# Substitutions in a nanobody against a Burkholderiaceae thioredoxin family protein

A loop tryptophan, just ahead of two closely spaced cysteines, marked the binding site on the target, a thioredoxin family protein from Burkholderiaceae. The site also included loop backbone available for hydrogen bonding and a helix bearing both charges.

Target sequence: MKHLKPQARENTVLKMLLKGFFLLTFLGASASAFAGTQPYNKAQFDGALAHGKPVVIWFHASWCPTCRAQQPAVDRLATSSEMKDVTVFVADFDKETALEKALRVAQQSTFVVFRGGREVARSTGETDEQAIRATWGKAL

Starting nanobody (VHH): QVQLVESGGGLVQAEGSLRLSCLVSGDIYSIYAMGWYRQAPGKQREFVARIDDDGDTDYADSVRGRFTISKDNSKKTLYLQMGSLQPEDTAVYYCRLKSPRSYWGQGTQVTVSS

Modelled complex:
Amino acid sequence: MKHLKPQARENTVLKMLLKGFFLLTFLGASASAFAGTQPYNKAQFDGALAHGKPVVIWFHASWCPTCRAQQPAVDRLATSSEMKDVTVFVADFDKETALEKALRVAQQSTFVVFRGGREVARSTGETDEQAIRATWGKAL
Amino acid sequence: QVQLVESGGGLVQAEGSLRLSCLVSGDIYSIYAMGWYRQAPGKQREFVARIDDDGDTDYADSVRGRFTISKDNSKKTLYLQMGSLQPEDTAVYYCRLKSPRSYWGQGTQVTVSS
């Protein structure tokens, strides 16, 4: 008998659209893209080694709690003035299987460190920042 | 779609033996390697054994001489023969297939009682 759906539902939809737009605006770029690391790329890695540049490769897996525990130390070291000349590659442990074979890496949470085109250090499962710093420092 | 299903886990007394199987299903065009990993409570997933497509094998030091990896290509099955089992071998065991990206099974529990 009466049409009783007034403007209240339209206001609710407008609030949802504004909140959704605001949320989408803030779901943008990942801060990790600017943390001083870069995705592993074979050509860039081969080029860095050929020029004798300091390199660290971090074998990372999304399902790896130890890798998650390493992240804060990796972020701080990769953006530090101390490590400014070190190129830090993040290698996806599940995808970069050819690199794993070439370097004989069997396990996620592994750092492999290069100086002058040669491997000089590695560690697996280390989460202590001072220990990670000592390992990465071998690149210099 | 590729699927890996582990089986053969269970409860076993120390010094006992188990044989794990990993059945691979789906269309696989290239097998790079297959392997076993394990995860004990409170520890990260760790490497146990690998067999490459050409038959080369490798083992973690903790299992070398006690465990044997093998495969049967006609059955699309990877095996892990585990002998001289100890309580520290207690873990969930995962199968890994590289083709060339990795595929993982859901895992099978192995519990070794003293």

All structures and outcomes here were predictions, with no affinity measurements behind them. Residues are numbered sequentially along each chain, not by an antibody scheme.

In the starting model, nanobody framework residues Arg45 and Trp104 rested against target Trp63, while Tyr37 and Phe47 met target Phe93 and Ala106. From CDR3, Arg96 and Lys98 both formed salt bridges with target Glu100. Each step altered the best design so far, called the reference, and was judged against it.

## Step 1: Y32F/P100L/S102L

Predicted affinity fell with Y32F/P100L/S102L. In CDR3, Pro100 had hydrogen-bonded through its backbone to target Thr97, and Ser102 had bonded to target Asp94; neither leucine found a lasting partner. The nanobody sat differently, with CDR1 position 32 moving from target Thr97 and Ala98 to Trp63 and Pro65. The starting design remained the reference.

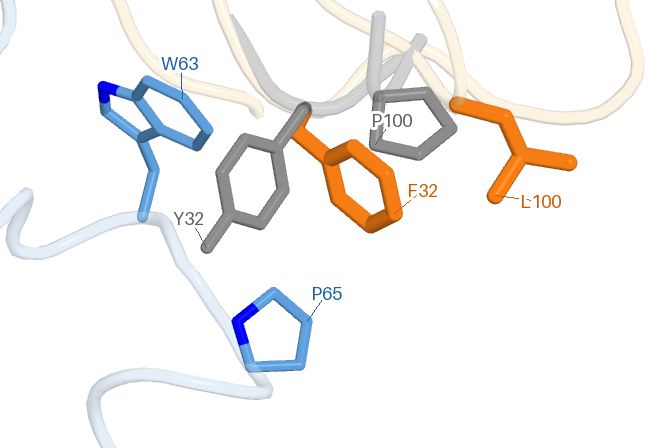
Y32F and P100L near target Trp63 and Pro65, with the old binder overlaid on the new pose, old side chains gray, new ones orange and target residues blue. Only one of the repeated predictions is pictured each time, with dashes for its possible hydrogen bonds; the text goes by what most predictions agree on, which may be fewer bonds.

## Step 2: Y32L/R101N/S102D

Y32L/R101N/S102D was inferior by the score and was dropped. In an altered pose, binder Leu32 lay against target Trp63. Binder Arg101 had only grazed target Asp94, whereas Ser102 had bonded to it, and neither replacement held a contact. An aspartate may have been repelled by Asp94, though that substitution was not tested alone.

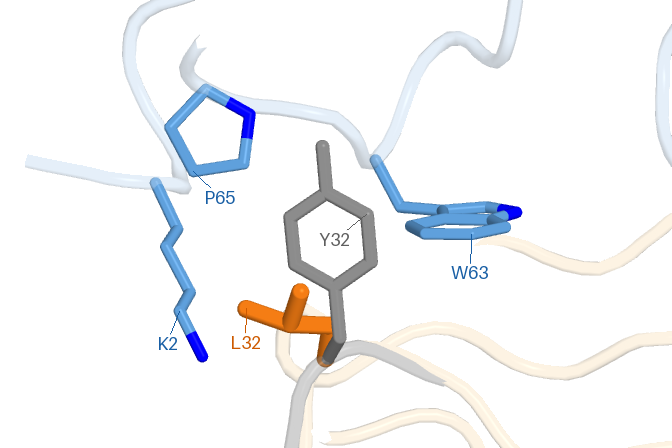
Y32L with target Trp63 and Pro65, the old binder overlaid on the new pose.

## Step 3: Y32W/P100Q

The pair Y32W/P100Q was computed to be strongly unfavorable. Binder Trp32 covered target Thr97 and Ala98 as tyrosine had. Binder Gln100 lost proline's backbone hydrogen bond to target Thr97, but neighboring Ser99 gained one. These modest contact changes did not explain so large a decline.

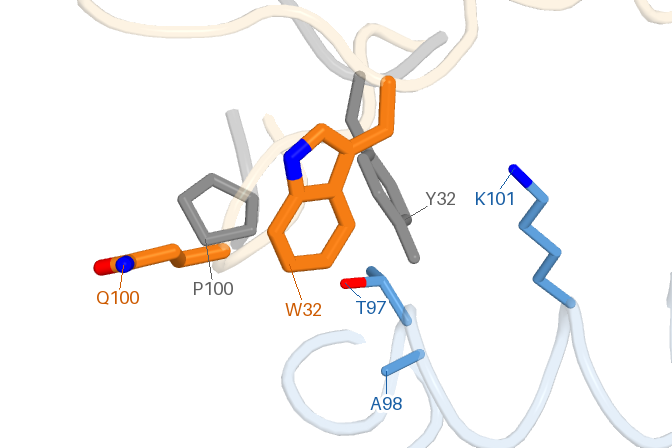
Y32W and P100Q beside target Thr97, Ala98 and Lys101.

## Step 4: K98R/S102F

With K98R/S102F, the nanobody was far less likely to bind, by the model. Although arginine preserved the charge at binder position 98, the salt bridge to target Glu100 vanished, as did Ser102's bonds to target Asp94. Both new side chains met target Trp63 in a rearranged complex, and the phenylalanine also reached target Phe93.

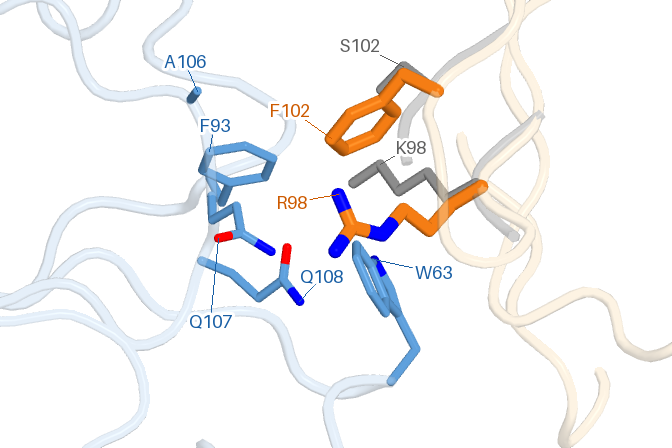
K98R and S102F with target Trp63 and Phe93, the old binder overlaid on the new pose.

## Step 5: Y29S/D54E/K98M

Predicted affinity rose with Y29S/D54E/K98M, which became the reference. Binder positions 29 in CDR1 and 54 in CDR2 had no consistent contact before or after. Met98 gave up the salt bridge to target Glu100 but stayed against Thr97, whose methyl group may suit a flexible, uncharged chain.

New hydrogen bonds joined binder Gln44 to target Thr66, binder Arg45's backbone to target Gln107, and binder Arg50 to the backbone of target Val105. No single substitution could be credited with the gain.

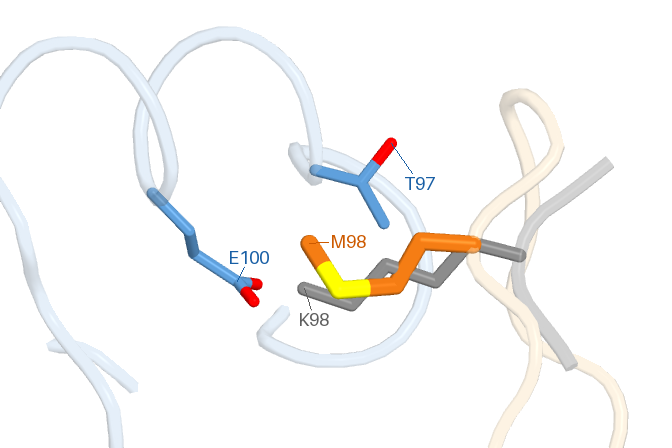
K98M beside target Thr97 and Glu100.

## Step 6: Y32E/R50K/S102P

Y32E/R50K/S102P was far inferior to the new reference by the score. The pose changed, and CDR2 position 50 traded its bond to target Val105 for salt bridges with Asp92 and Asp94. Binder positions 32 and 102 lost their partners. Proline lacks both serine's hydroxyl and its backbone NH, so it plausibly could not sustain the pairing with target Asp94.

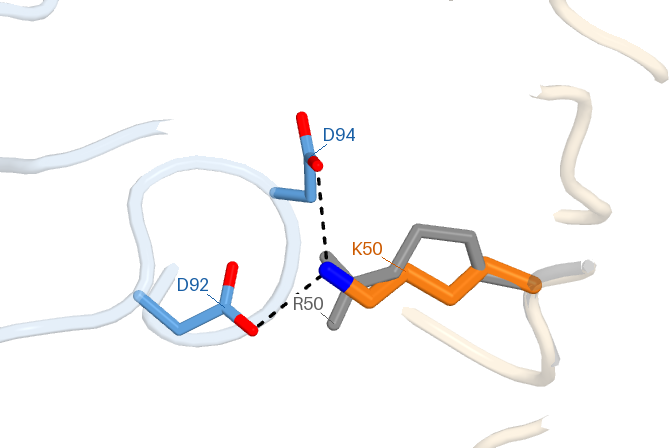
R50K with target Asp92 and Asp94, the old binder overlaid on the new pose.

## Step 7: D53P/R96L

D53P/R96L sharply lowered predicted affinity. In the reference, CDR2 Asp53 formed a salt bridge with target Lys101. Binder Arg96 did three jobs: it lay against target Phe93, hydrogen-bonded to that residue's backbone and paired with target Glu100. Leucine could offer only the nonpolar contact, but the variant could not be placed reliably, so this explanation remained an inference.

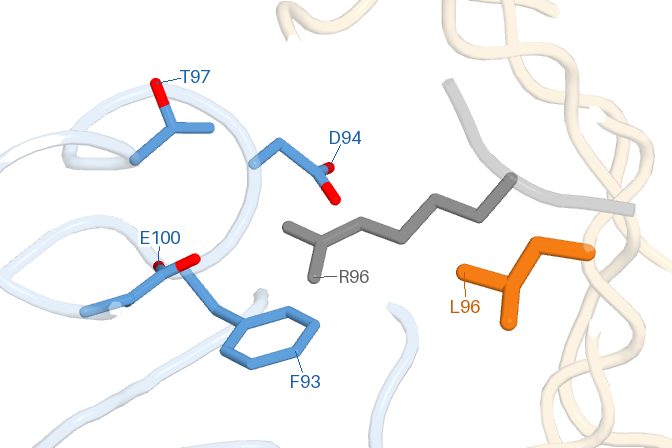
R96L with target Phe93, Asp94, Thr97 and Glu100.

## Step 8: R96N/R101L

The model made R96N/R101L much less likely to bind, and gave it no dependable placement. Binder Arg101 had merely brushed target Asp94 and Thr97, making the loss of Arg96 the likelier cause. Asparagine is neutral and probably too short to span target Phe93 and Glu100.

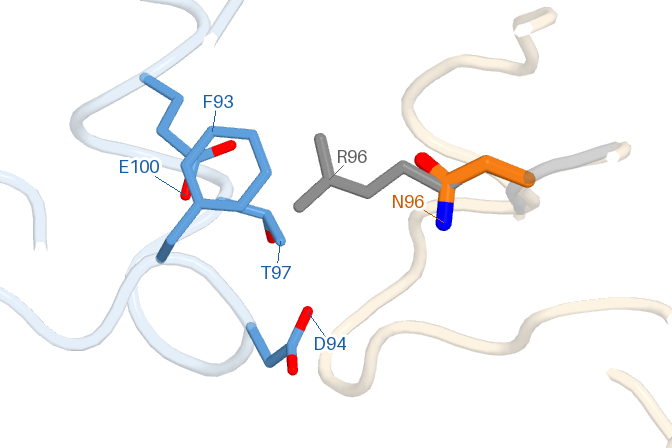
R96N overlaid on the earlier pose, near target Phe93 and Glu100.

## Step 9: Y32V/P100D

Y32V/P100D was computed to be favorable and was carried forward in the reference. The smaller Val32 lay against target Lys101 instead of Thr97 and Ala98. Binder Asp100 lost proline's backbone bond and only skimmed target Lys95 and Thr97, while binder Gln44 no longer packed against target Thr66.

Valine may have suited the hydrocarbon stem of target Lys101, and aspartate the charge of target Lys95, but their contributions could not be separated.

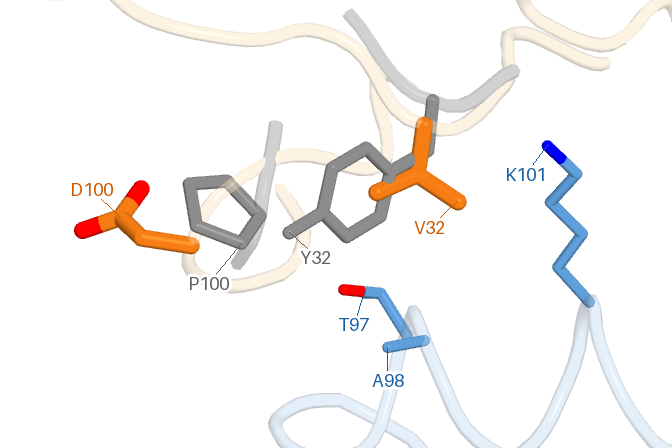
Y32V and P100D beside target Thr97, Ala98 and Lys101.

## Step 10: R96Q/M98N

Against this reference, predicted affinity fell steeply with R96Q/M98N. Binder Asn98 still met target Thr97, but Gln96 hardly reached target Phe93 and made neither of arginine's polar interactions. Binder Asp52 also left target Lys101, and binder Ser102 lost one bond to target Asp94, suggesting that the disturbance spread across the interface.

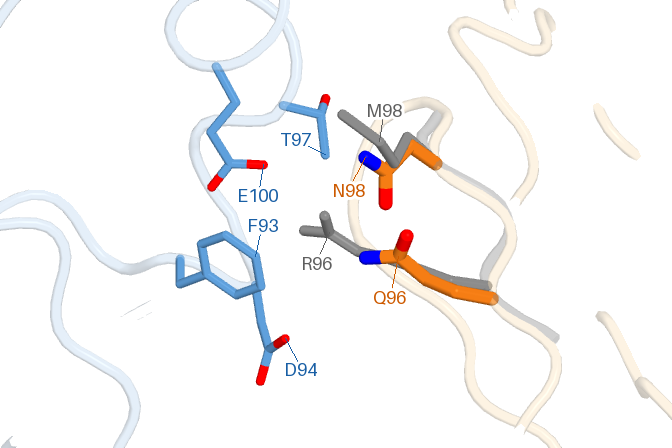
R96Q and M98N with target Phe93, Thr97 and Glu100.

## Step 11: D53N/E54V/S99D

By the score, D53N/E54V/S99D was greatly inferior, and its position on the target was uncertain. Two CDR2 acids near target Lys101 were removed: Asp53, its salt-bridge partner, and Glu54, a marginal contact. Binder Ser99, whose backbone had bonded to target Thr97, became charged. Either change could have contributed.

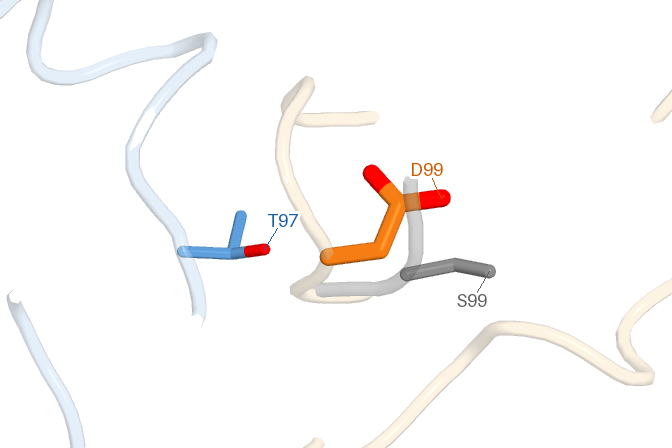
S99D overlaid on the earlier pose, beside target Thr97.

## Step 12: S29P/E54D/M98F

S29P/E54D/M98F was computed to be highly unfavorable. Binder position 29 still had no stable partner, position 54 still grazed target Lys101, and Phe98 met target Thr97 as methionine had. The contacts left the result unexplained; strain from the proline or the rigid ring was only a possibility.

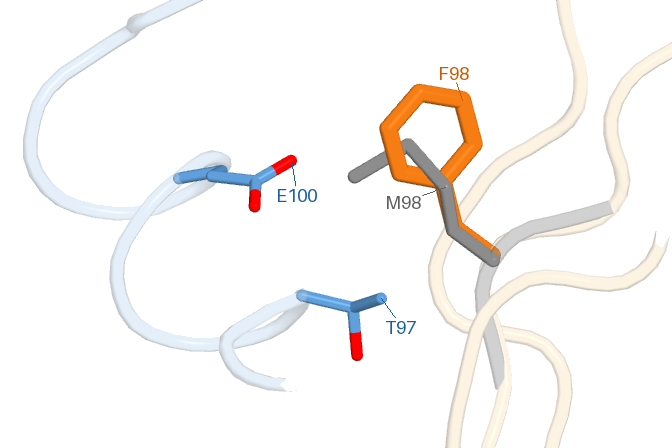
M98F beside target Thr97 and Glu100.

## Step 13: E54R/S99L/S102P

A large fall in predicted affinity followed E54R/S99L/S102P. The two CDR3 serines' hydrogen bonds to target Thr97 and Asp94 disappeared, and the nanobody shifted. Its Leu99 made only glancing contact with target Trp63 and Gln108, while its Arg54 ended up near target Arg68, a probably repulsive pairing.

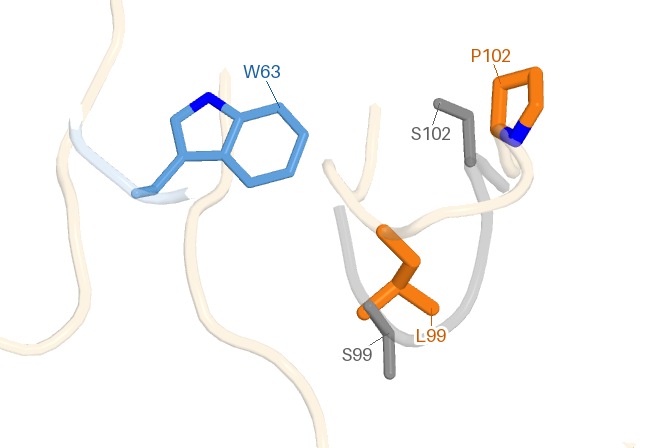
S99L and S102P with target Trp63, the old binder overlaid on the new pose.

## Step 14: D58R/S102Y

D58R/S102Y left the nanobody far less likely to bind, according to the model. CDR2 Asp58 had paired with target Arg104; in a new orientation, arginine paired with target Asp92 and Asp94 but approached the like-charged Lys95. Binder Tyr102 contacted target Phe93 and Ala106 and bonded to Val105's backbone. These fresh contacts apparently did not compensate for those lost.

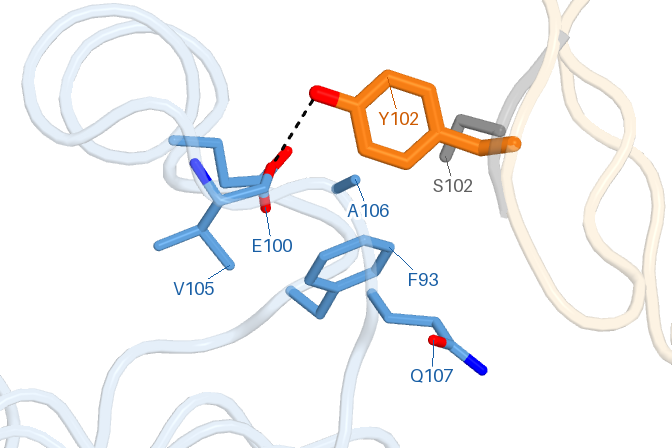
S102Y with target Phe93, Val105 and Ala106, the old binder overlaid on the new pose.

## Step 15: V32A/D100V

The score placed V32A/D100V far below the reference. The complex rearranged, with binder Ala32 on target Trp63 rather than Lys101, and binder Val100 just reaching target Gln107. Alanine may have offered the lysine too little surface, or the aspartate may have mattered more than its light contacts implied.

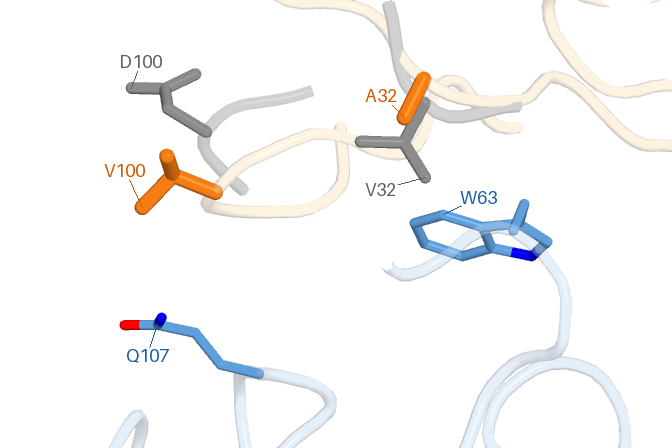
V32A and D100V with target Trp63 and Gln107, the old binder overlaid on the new pose.

## Step 16: D52E/D53L

Predicted affinity dropped sharply for D52E/D53L. Both CDR2 aspartates had engaged target Lys101, Asp52 by packing and Asp53 by charge. Afterward the nanobody lay differently, its Glu52 hydrogen-bonded to target Ser62 and its Leu53 unpartnered. Leucine cannot form a salt bridge, which may have helped release the loop.

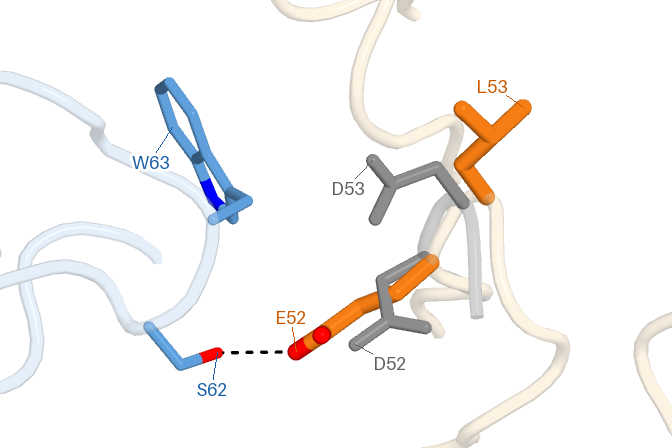
D52E and D53L with target Ser62 and Trp63, the old binder overlaid on the new pose.

## Step 17: V32E/R96Y/M98S

V32E/R96Y/M98S was computed to be very unfavorable, and no trustworthy pose emerged. Polar residues replaced binder Val32 and Met98, which had rested on target Lys101 and Thr97. Tyrosine also lacked the charge that binder Arg96 had offered target Glu100, so several causes were plausible.

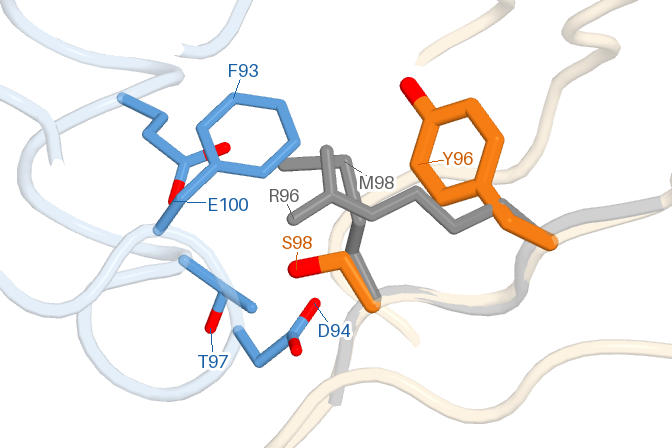
R96Y and M98S overlaid on the earlier pose, near target Phe93, Thr97 and Glu100.

## Step 18: R50Y/D52G/R96K

R50Y/D52G/R96K was far inferior by the score. Binder Lys96 kept the salt bridge to target Glu100 but lost both interactions with Phe93, suggesting that charge alone was insufficient. Other losses clouded that reading: binder Tyr50 made no bond to target Val105, and binder Gly52 no lasting contact with target Lys101. Binder Gln44 also left target Pro65, and binder Ser102 lost a bond to target Asp94.

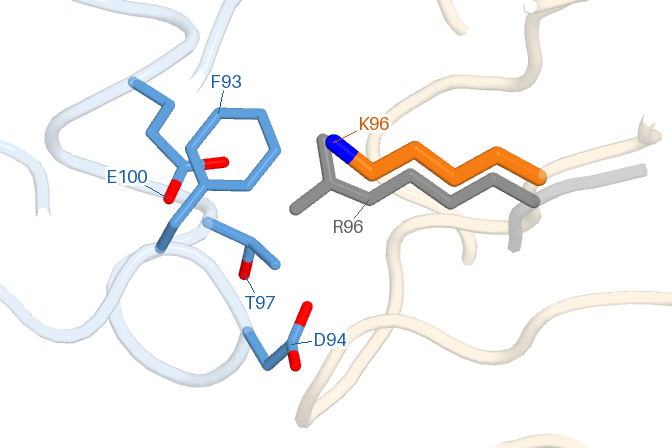
R96K with target Phe93, Asp94, Thr97 and Glu100.

## The final design: Y29S/Y32V/D54E/K98M/P100D

The best design combined the substitutions of steps 5 and 9. It was far superior to the start by the score, and its interface was predicted with confidence.

Final sequence: QVQLVESGGGLVQAEGSLRLSCLVSGDISSIVAMGWYRQAPGKQREFVARIDDEGDTDYADSVRGRFTISKDNSKKTLYLQMGSLQPEDTAVYYCRLMSDRSYWGQGTQVTVSS

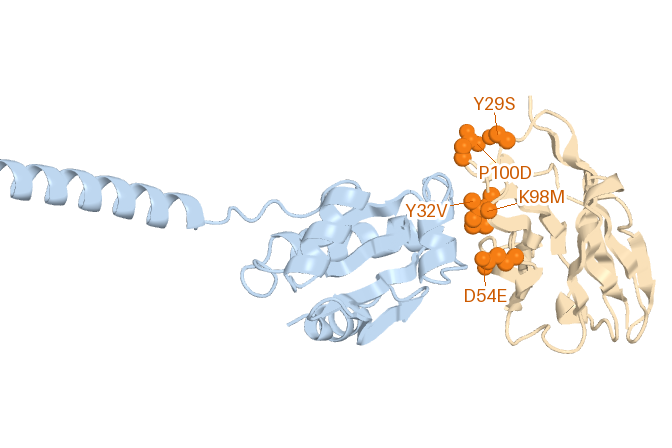
The final complex, with the target pale blue, the binder pale orange and side chains that differ from the start as orange spheres.

## What this target wanted from a binder

The predictions favored arginine at binder position 96, reaching both target Phe93 and Glu100, and serine at 102, hydrogen-bonded to target Asp94. Every variant replacing either fared worse, though always with other substitutions present. They also favored keeping CDR2 Asp52 and Asp53 at target Lys101, Asp58 at target Arg104, and Arg50 at the backbone of target Val105.

Moderately sized nonpolar side chains featured in the preferred combinations: binder Val32 against target Lys101 and binder Met98 against target Thr97, with an aspartate at binder position 100. Framework Tyr37, Gln44, Arg45, Phe47 and Trp104 supplied packing and hydrogen bonds around target Trp63, Phe93 and Ala106 to Gln108, but were never varied.

The predictions argued against combinations that removed the lysine-facing CDR2 aspartates, reversed that loop's acidic charges, or put a new aromatic ring at binder position 32 or 98. New contacts bought by moving the nanobody were also disfavored: every variant that adopted a different pose had lower predicted affinity.